The starting design is a 63-residue minibinder that sits against a nucleoside phosphorylase domain-containing protein from Actinomycetes. All structures and binding effects here are computed rather than measured, and may be mistaken.

Target sequence: MGGLRAQYGPGTLLVPDQMVDRTKARAQTYFDGLPLPDGSVPNVVHVSLADPYCPVGRKAALAAARGRDWEPVDGGTLVVVEGPRFSTRAESLWHQAQGWSVVGMTGHPEAALARELELCYTSLTLVTDLDAGAETGQGVSHEDVLKVFASNVDRLRDVLFDAVAALPANDARDCLCTTALGGMDPGFELP

Starting binder: QIDAKKVFNDYVKLFKSRGAFTPEDEILLAETDDDIVIQRLNKKYGSASFAVIILDHYLRLKQ

The two are predicted to dock like this:
């Protein structure tokens, strides 16, 4: 992920609490009139995405990072862009001006789809580079991105496993994710 | 009596039906070694978002 602020440089671990979709051609929902793999066409259900990430999952991720002596940034907005190109400087400056924290190419439609399936979804974000609007010199190369990731992959894996291990069983989670459809019939059986 | 592998595969199919997984993700998800799966997810996405959902389900399969 690219950092949108100088303090969110390479090696920063961030747990976002908001997301902005700036993709172009991605699917947005299961409720689009297209059939599912079983051939059924879902009903339309309007879900809340006001808070796109599970608060139970976020809490577990934050605690796991701290348990590994890796102080995470608690909250912030991830902007998801289509890619594969990086943002222009003007686009990056526009994202920064909105108060957004990180930019990436993944996390949408996944967060929205997870909500519609009543799944708990959260993001644990490693900043690998500064985005064009936040850099103060030469841009970060793809090789530098890979070096930051390689230096942190084992630590990130440890935090991830600890976070998942700390999650309550599905029926013991105190969140709204598992009731996101509000008892409405989506026209198919959830797994 | 939940077949956790079937549940996981059904979720994967649902995500794929809307373009959330790629063919490379499908190969990765067939891998049984936890360390290889996590390394490939981390390398590809630069975040653990999908790994949280997949790993939670995978750990329940191992129990």
């Amino acid at each position: 992920m690219g950092g949108l602020r100088a303090q969110y440089g390479p090696g920063t671990l961030l747990v976002p609490d908001q997301m902005v979709d700036r993709t172009k051609a991605r699917a947005q929902t299961y409720f689009d009139g297209l059939p599912l793999p079983d051939g059924s066409v879902p009903n339309v259900v309007h879900v809340s995405l006001a808070d796109p990430y599970c608060p139970v999952g976020r809490k577990a991720a934050l605690a796991a990072a701290r348990g590994r002596d890796w102080e995470p940034v608690d909250g912030g907005t991830l902007v998801v862009v289509e890619g594969p190109r990086f943002s222009t400087r003007a686009e990056s400056l526009w994202h920064q001006a909105q108060g957004w924290s990180v930019v990436g190419m993944t996390g949408h439609p996944e967060a929205a789809l997870a909500r519609e399936l009543e799944l708990c979804y959260t993001s644990l974000t490693l900043v690998t580079d500064l985005d064009a609007g936040a850099e103060t010199g030469q841009g970060v190369s793809h090789e530098d991105v890979l070096k930051v990731f390689a230096s942190n992959v084992d630590r990130l894996r440890d935090v991830l496993f600890d976070a998942v291990a700390a999650l309550p069983a599905n029926d013991a989670r105190d969140c709204l994710c598992t009731t996101a459809l509000g008892g409405m019939d989506p026209g198919f059986e959830l797994p | 009596q939940i077949d956790a592998k079937k549940v996981f595969n059904d979720y994967v199919k649902l995500f794929k039906s809307r373009g959330a997984f790629t063919p490379e993700d499908e190969i990765l998800l067939a891998e049984t070694d936890d360390d290889i799966v996590i390394q490939r997810l981390n390398k590809k996405y630069g975040s653990a978002s999908f790994a949280v959902i997949i790993l939670d389900h995978y750990l329940r399969l191992k129990q």

The binder's first helix lays Tyr11, Leu14 and Phe15 against a hydrophobic patch around target Leu117, while its Arg18 reaches the loop carrying target Asp32. Its third strand touches target Tyr121, Ser123 and Leu124. Each candidate makes one substitution in the baseline, the best design so far.

Is it true that Leu55→Lys, replacing a second-helix residue that rests on target Phe161, would leave predicted binding unaffected? Yes, essentially unaffected, so the baseline stays. Lysine finds no steady partner, which suggests that the leucine's contact contributes little in this pose.

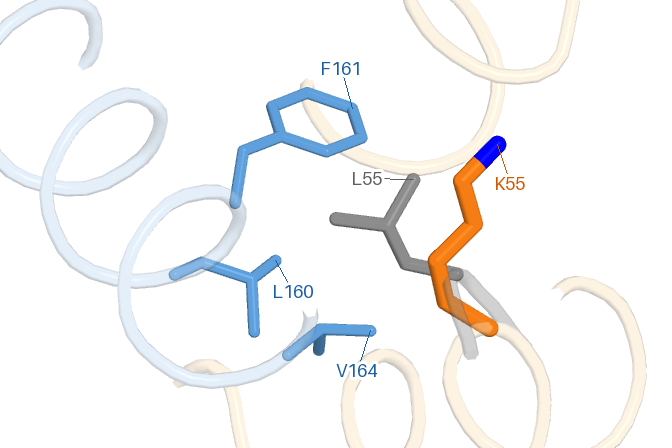
Leu55→Lys, with the old side chain in gray, the new one in orange, and target Leu160, Phe161 and Val164 in blue. Only one of the repeated predictions is pictured each time, with dashes for its possible hydrogen bonds; a bond that most other predictions lack is treated as absent in the text.

Binder Arg18 forms a salt bridge with target Asp32 and hydrogen bonds to the surrounding loop's backbone. What does Arg18→Lys do to the interaction? Nothing notable: the modelled interaction holds, and arginine stays. Lysine loses the hydrogen bonds but keeps the salt bridge and the packing against target Ala27, Tyr30 and Leu113, so a slender, positive side chain may suffice.

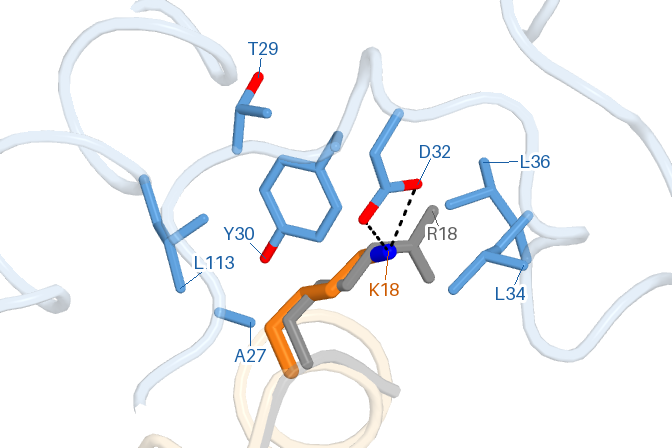
Arg18→Lys among target Ala27, Tyr30, Asp32 and Leu113.

Would you rate Ile53→Met, at a third-strand position touching target Tyr121, as positive, negative or null for predicted affinity? Null, most likely, and isoleucine remains. Methionine reaches target Leu119 as well as Tyr121, but either hydrophobic side chain seems to serve.

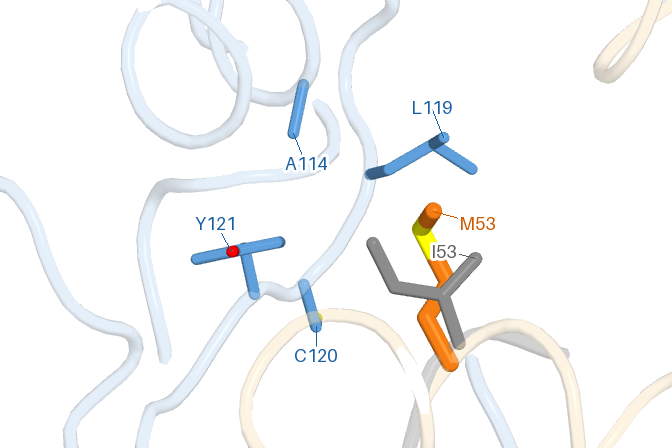
Ile53→Met beside target Ala114, Leu119, Cys120 and Tyr121.

What's the verdict on Leu28→Tyr, in the first strand, where leucine has no steady target contact? Favourable: predicted binding improves, and this candidate becomes the baseline. The pose shifts and tyrosine hydrogen-bonds to target Arg157. Its longer reach and polar tip probably supply a link that leucine cannot.

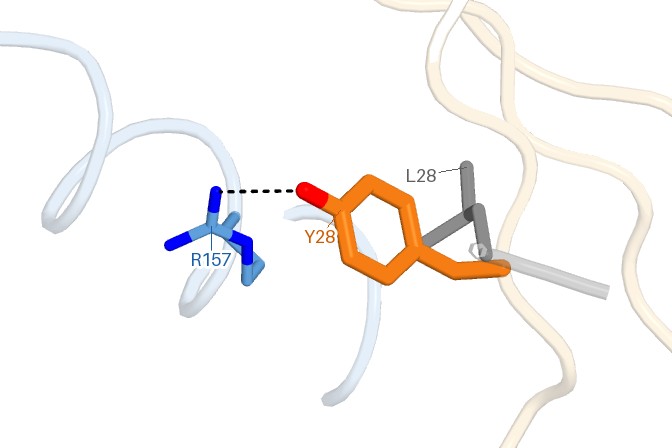
Leu28→Tyr near target Arg157, with the old binder laid onto the new pose.

Phe15, in the binder's first helix, nestles against target Glu110, Leu113, Ala114, Leu117 and Leu119. Does the Phe15→Lys variant outperform the baseline? No, it is predicted to bind far worse and is set aside. No reliable pose emerges, but burying a charge in this largely nonpolar patch is a plausible cost.

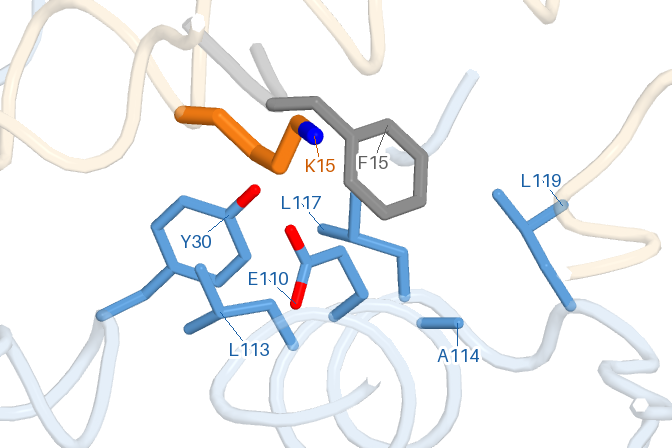
Phe15→Lys with target Tyr30, Glu110, Leu113, Ala114, Leu117 and Leu119.

Is it true that Arg18→Trp, replacing the first-helix partner of target Asp32 and its loop, would leave predicted binding unaffected? No, it would drop sharply, so arginine stays. The variant cannot be placed with confidence. Since lysine is tolerated here, the likely trouble is the missing charge, the bulky ring, or both.

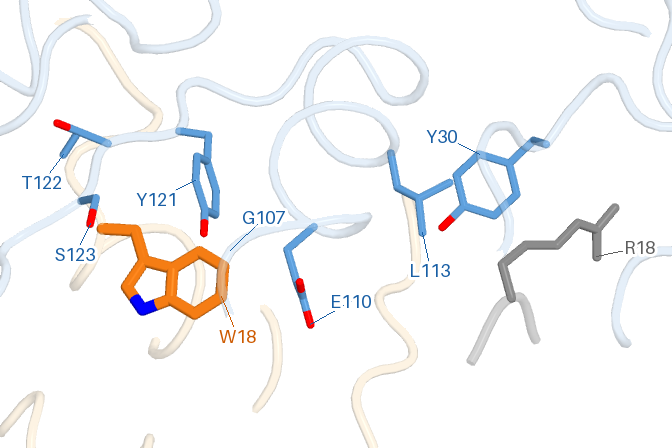
Arg18→Trp laid onto the earlier pose, near target Tyr30, Glu110, Leu113 and Tyr121.

What does Phe21→Tyr do to the interaction, at a binder loop position that only grazes target Glu110? It tightens the modelled interaction greatly, giving a new baseline with both Tyr21 and Tyr28. Tyr21 now packs against Glu110, whose charge may suit a hydroxyl-bearing ring. The pose also shifts: binder Lys13 meets target Pro37, binder Tyr28 rests on target Phe161, and binder Asp34 hydrogen-bonds to the backbone of target Asn170. The gain may owe much to this wider rearrangement.

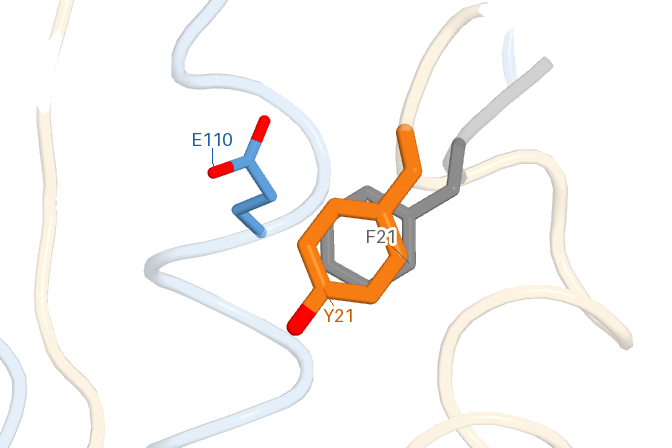
Phe21→Tyr beside target Glu110.

Is Gln39→Glu positive, negative or null for predicted affinity, given that this second-strand glutamine lies on target Leu160, Phe161 and Val164? Strongly negative, most likely, so glutamine is kept. In a shifted pose, glutamate touches target Leu146 instead. The two side chains have similar shapes, so the hydrophobic patch probably tolerates a neutral amide much better than a charge.

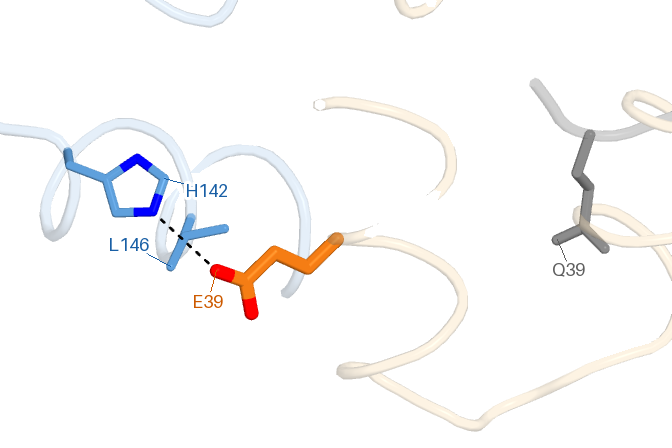
Gln39→Glu near target His142 and Leu146, with the old binder laid onto the new pose.

What's the verdict on Lys44→Met, in a binder loop where lysine just brushes target Phe149? Unfavourable, with much weaker predicted binding, and the baseline stands. Methionine only skims target Thr106, and the binder shifts, parting its Tyr21 from target Glu110 and its Tyr28 from target Phe161. The lysine's own faint contact does not explain so large a loss.

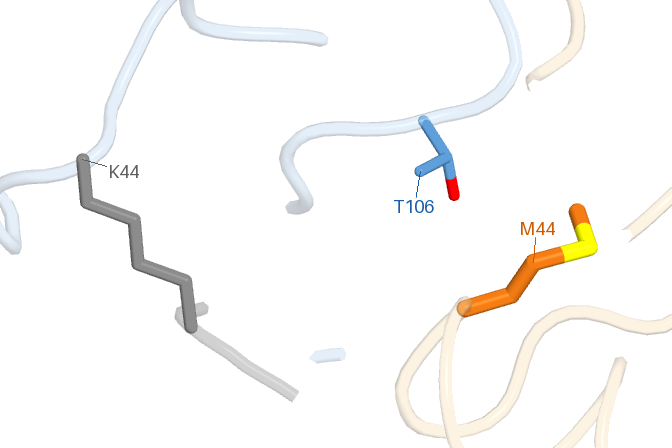
Lys44→Met near target Thr106, with the old binder overlaid on the new pose.

Val52, in the binder's third strand, pairs backbone to backbone with target Cys120 and touches target Leu167. Does the Val52→Leu variant outperform the baseline? No, its computed binding is far poorer, and valine stays. Leucine pairs with target Thr122 instead and contacts target Leu160. The longer side chain may not fit the valine's place, pushing the strand pairing out of register.

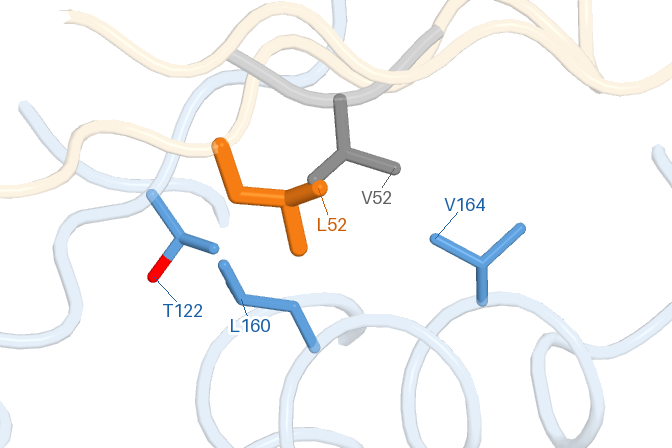
Val52→Leu with target Thr122, Leu160 and Val164, the old binder laid onto the new pose.

Is it true that Lys44→Trp, replacing the loop lysine that lightly touches target Phe149, would leave predicted binding unaffected? No, it would fall steeply, and lysine is retained. Tryptophan makes no lasting contact, and the shifted binder again loses its Tyr21 packing against target Glu110. With both nonpolar replacements faring badly, this loop may prefer a charged, solvent-friendly residue, though the contacts do not establish that.

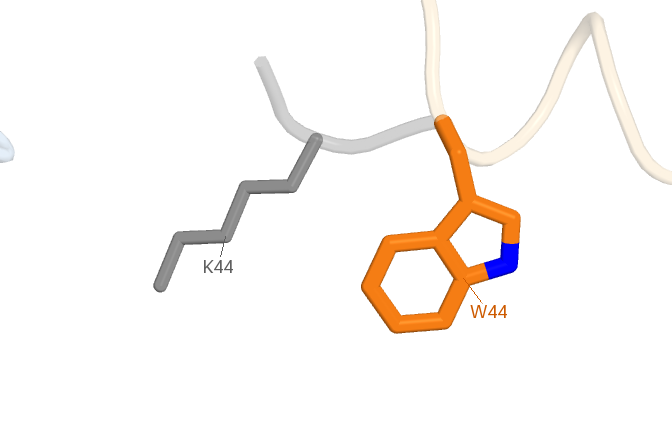
Lys44→Trp, with the old binder laid onto the new pose and no target residue near enough to draw.

What does Tyr28→Leu do to the interaction, now that this first-strand tyrosine lies against target Phe161? It loosens the predicted interaction greatly, so Tyr28 stays. The restored leucine again has no steady partner, and the pose shifts. Tyrosine is thus favoured in two different poses, probably because it reaches target residues that leucine does not.

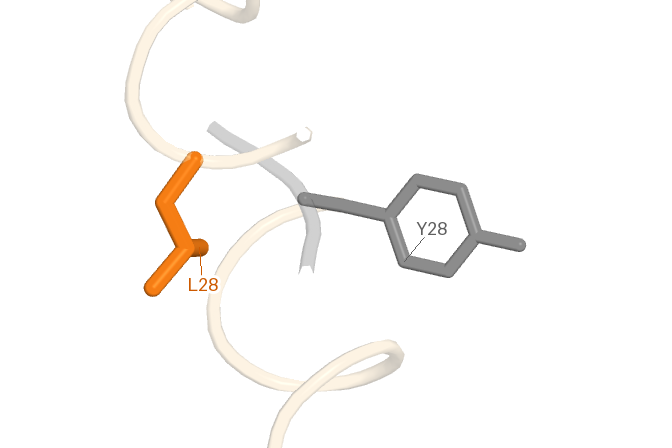
Tyr28→Leu, with the old binder overlaid on the new pose and no target residue close enough to show.

Binder Lys43, in a loop, leans on target Val153, close to the like charge of target Arg157. How would you rate Lys43→Glu for predicted affinity: positive, negative or null? Negative, most likely, and by a wide margin, so lysine remains. Glutamate forms no salt bridge with Arg157, nor any steady contact, and the pose moves. The lysine's packing may be worth more than relief from charge repulsion.

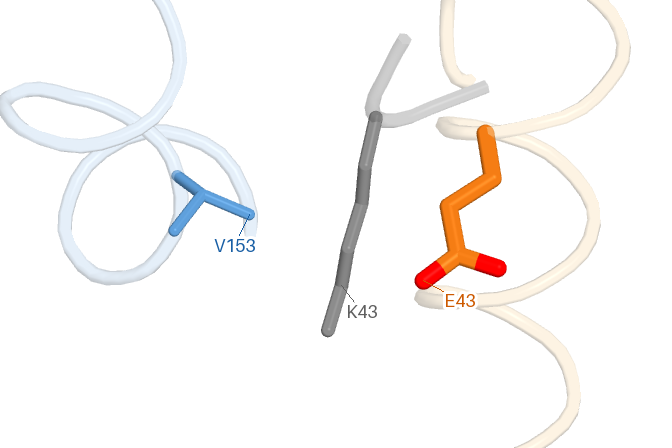
Lys43→Glu beside target Val153.

What's the verdict on Asp34→Ser, in the binder loop that hydrogen-bonds to the backbone of target Asn170? Unfavourable: binding is expected to be much weaker, and aspartate is kept. Serine bonds to target Asp154 in a shifted pose, and binder Asp35 loses its salt bridge with target Arg173. Asp34 may help hold this stretch of the binder in place.

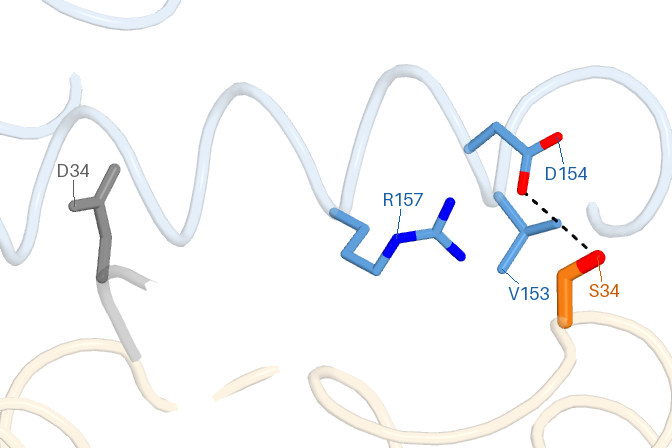
Asp34→Ser near target Val153, Asp154 and Arg157, with the old binder laid onto the new pose.

Phe50, in the binder's third strand, pairs with the backbone of target Thr122 and sets its ring among target Gly57, Leu124, Leu160, Ala163 and Val164. Does the Phe50→Trp variant outperform the baseline? No, it falls far behind in predicted binding and is not kept. The binder adopts a different pose, with tryptophan merely grazing target Leu119, Cys120 and Arg173. The pocket is probably too small for the double ring.

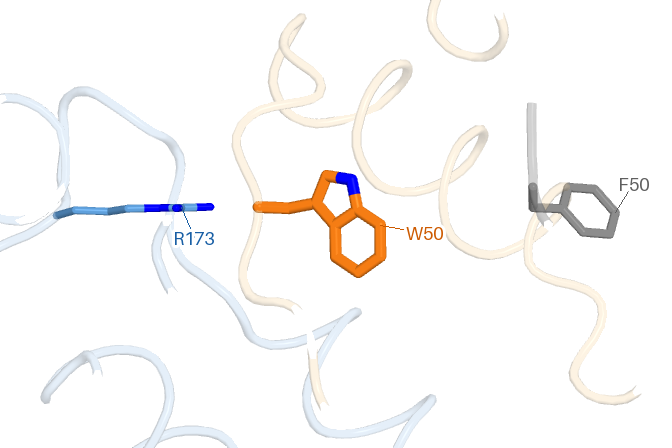
Phe50→Trp near target Arg173, with the old binder overlaid on the new pose.

The best design overall carries Phe21→Tyr and Leu28→Tyr. It has a confidently modelled interface and is predicted to bind far better than the starting design.

Final binder: QIDAKKVFNDYVKLFKSRGAYTPEDEIYLAETDDDIVIQRLNKKYGSASFAVIILDHYLRLKQ

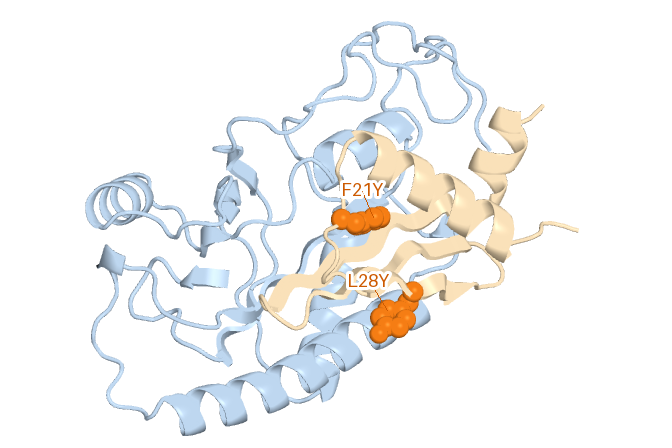
The final complex, with the target in pale blue, the binder in pale orange, and binder Tyr21 and Tyr28 as orange spheres.

The predictions favour a binder that grips this target with both a helix and a strand. On the helix, they favour a hydrophobic ring at position 15 for the patch around target Leu117, and arginine or lysine at 18 for target Asp32. The strand pairs with the target backbone from Cys120 to Leu126, and prefers phenylalanine at 50 and valine at 52 to the larger residues tried. Tyrosines at binder positions 21 and 28 reach target Glu110 and Phe161, while neutral Gln39 and loop residues Asp34, Lys43 and Lys44 appear to support the binder's pose.

Binder positions 53 and 55 look more forgiving, at least in the starting pose. The changes to avoid are charges facing hydrophobic patches, extra bulk in snug sites, and nonpolar replacements for Lys44, however little it seems to touch.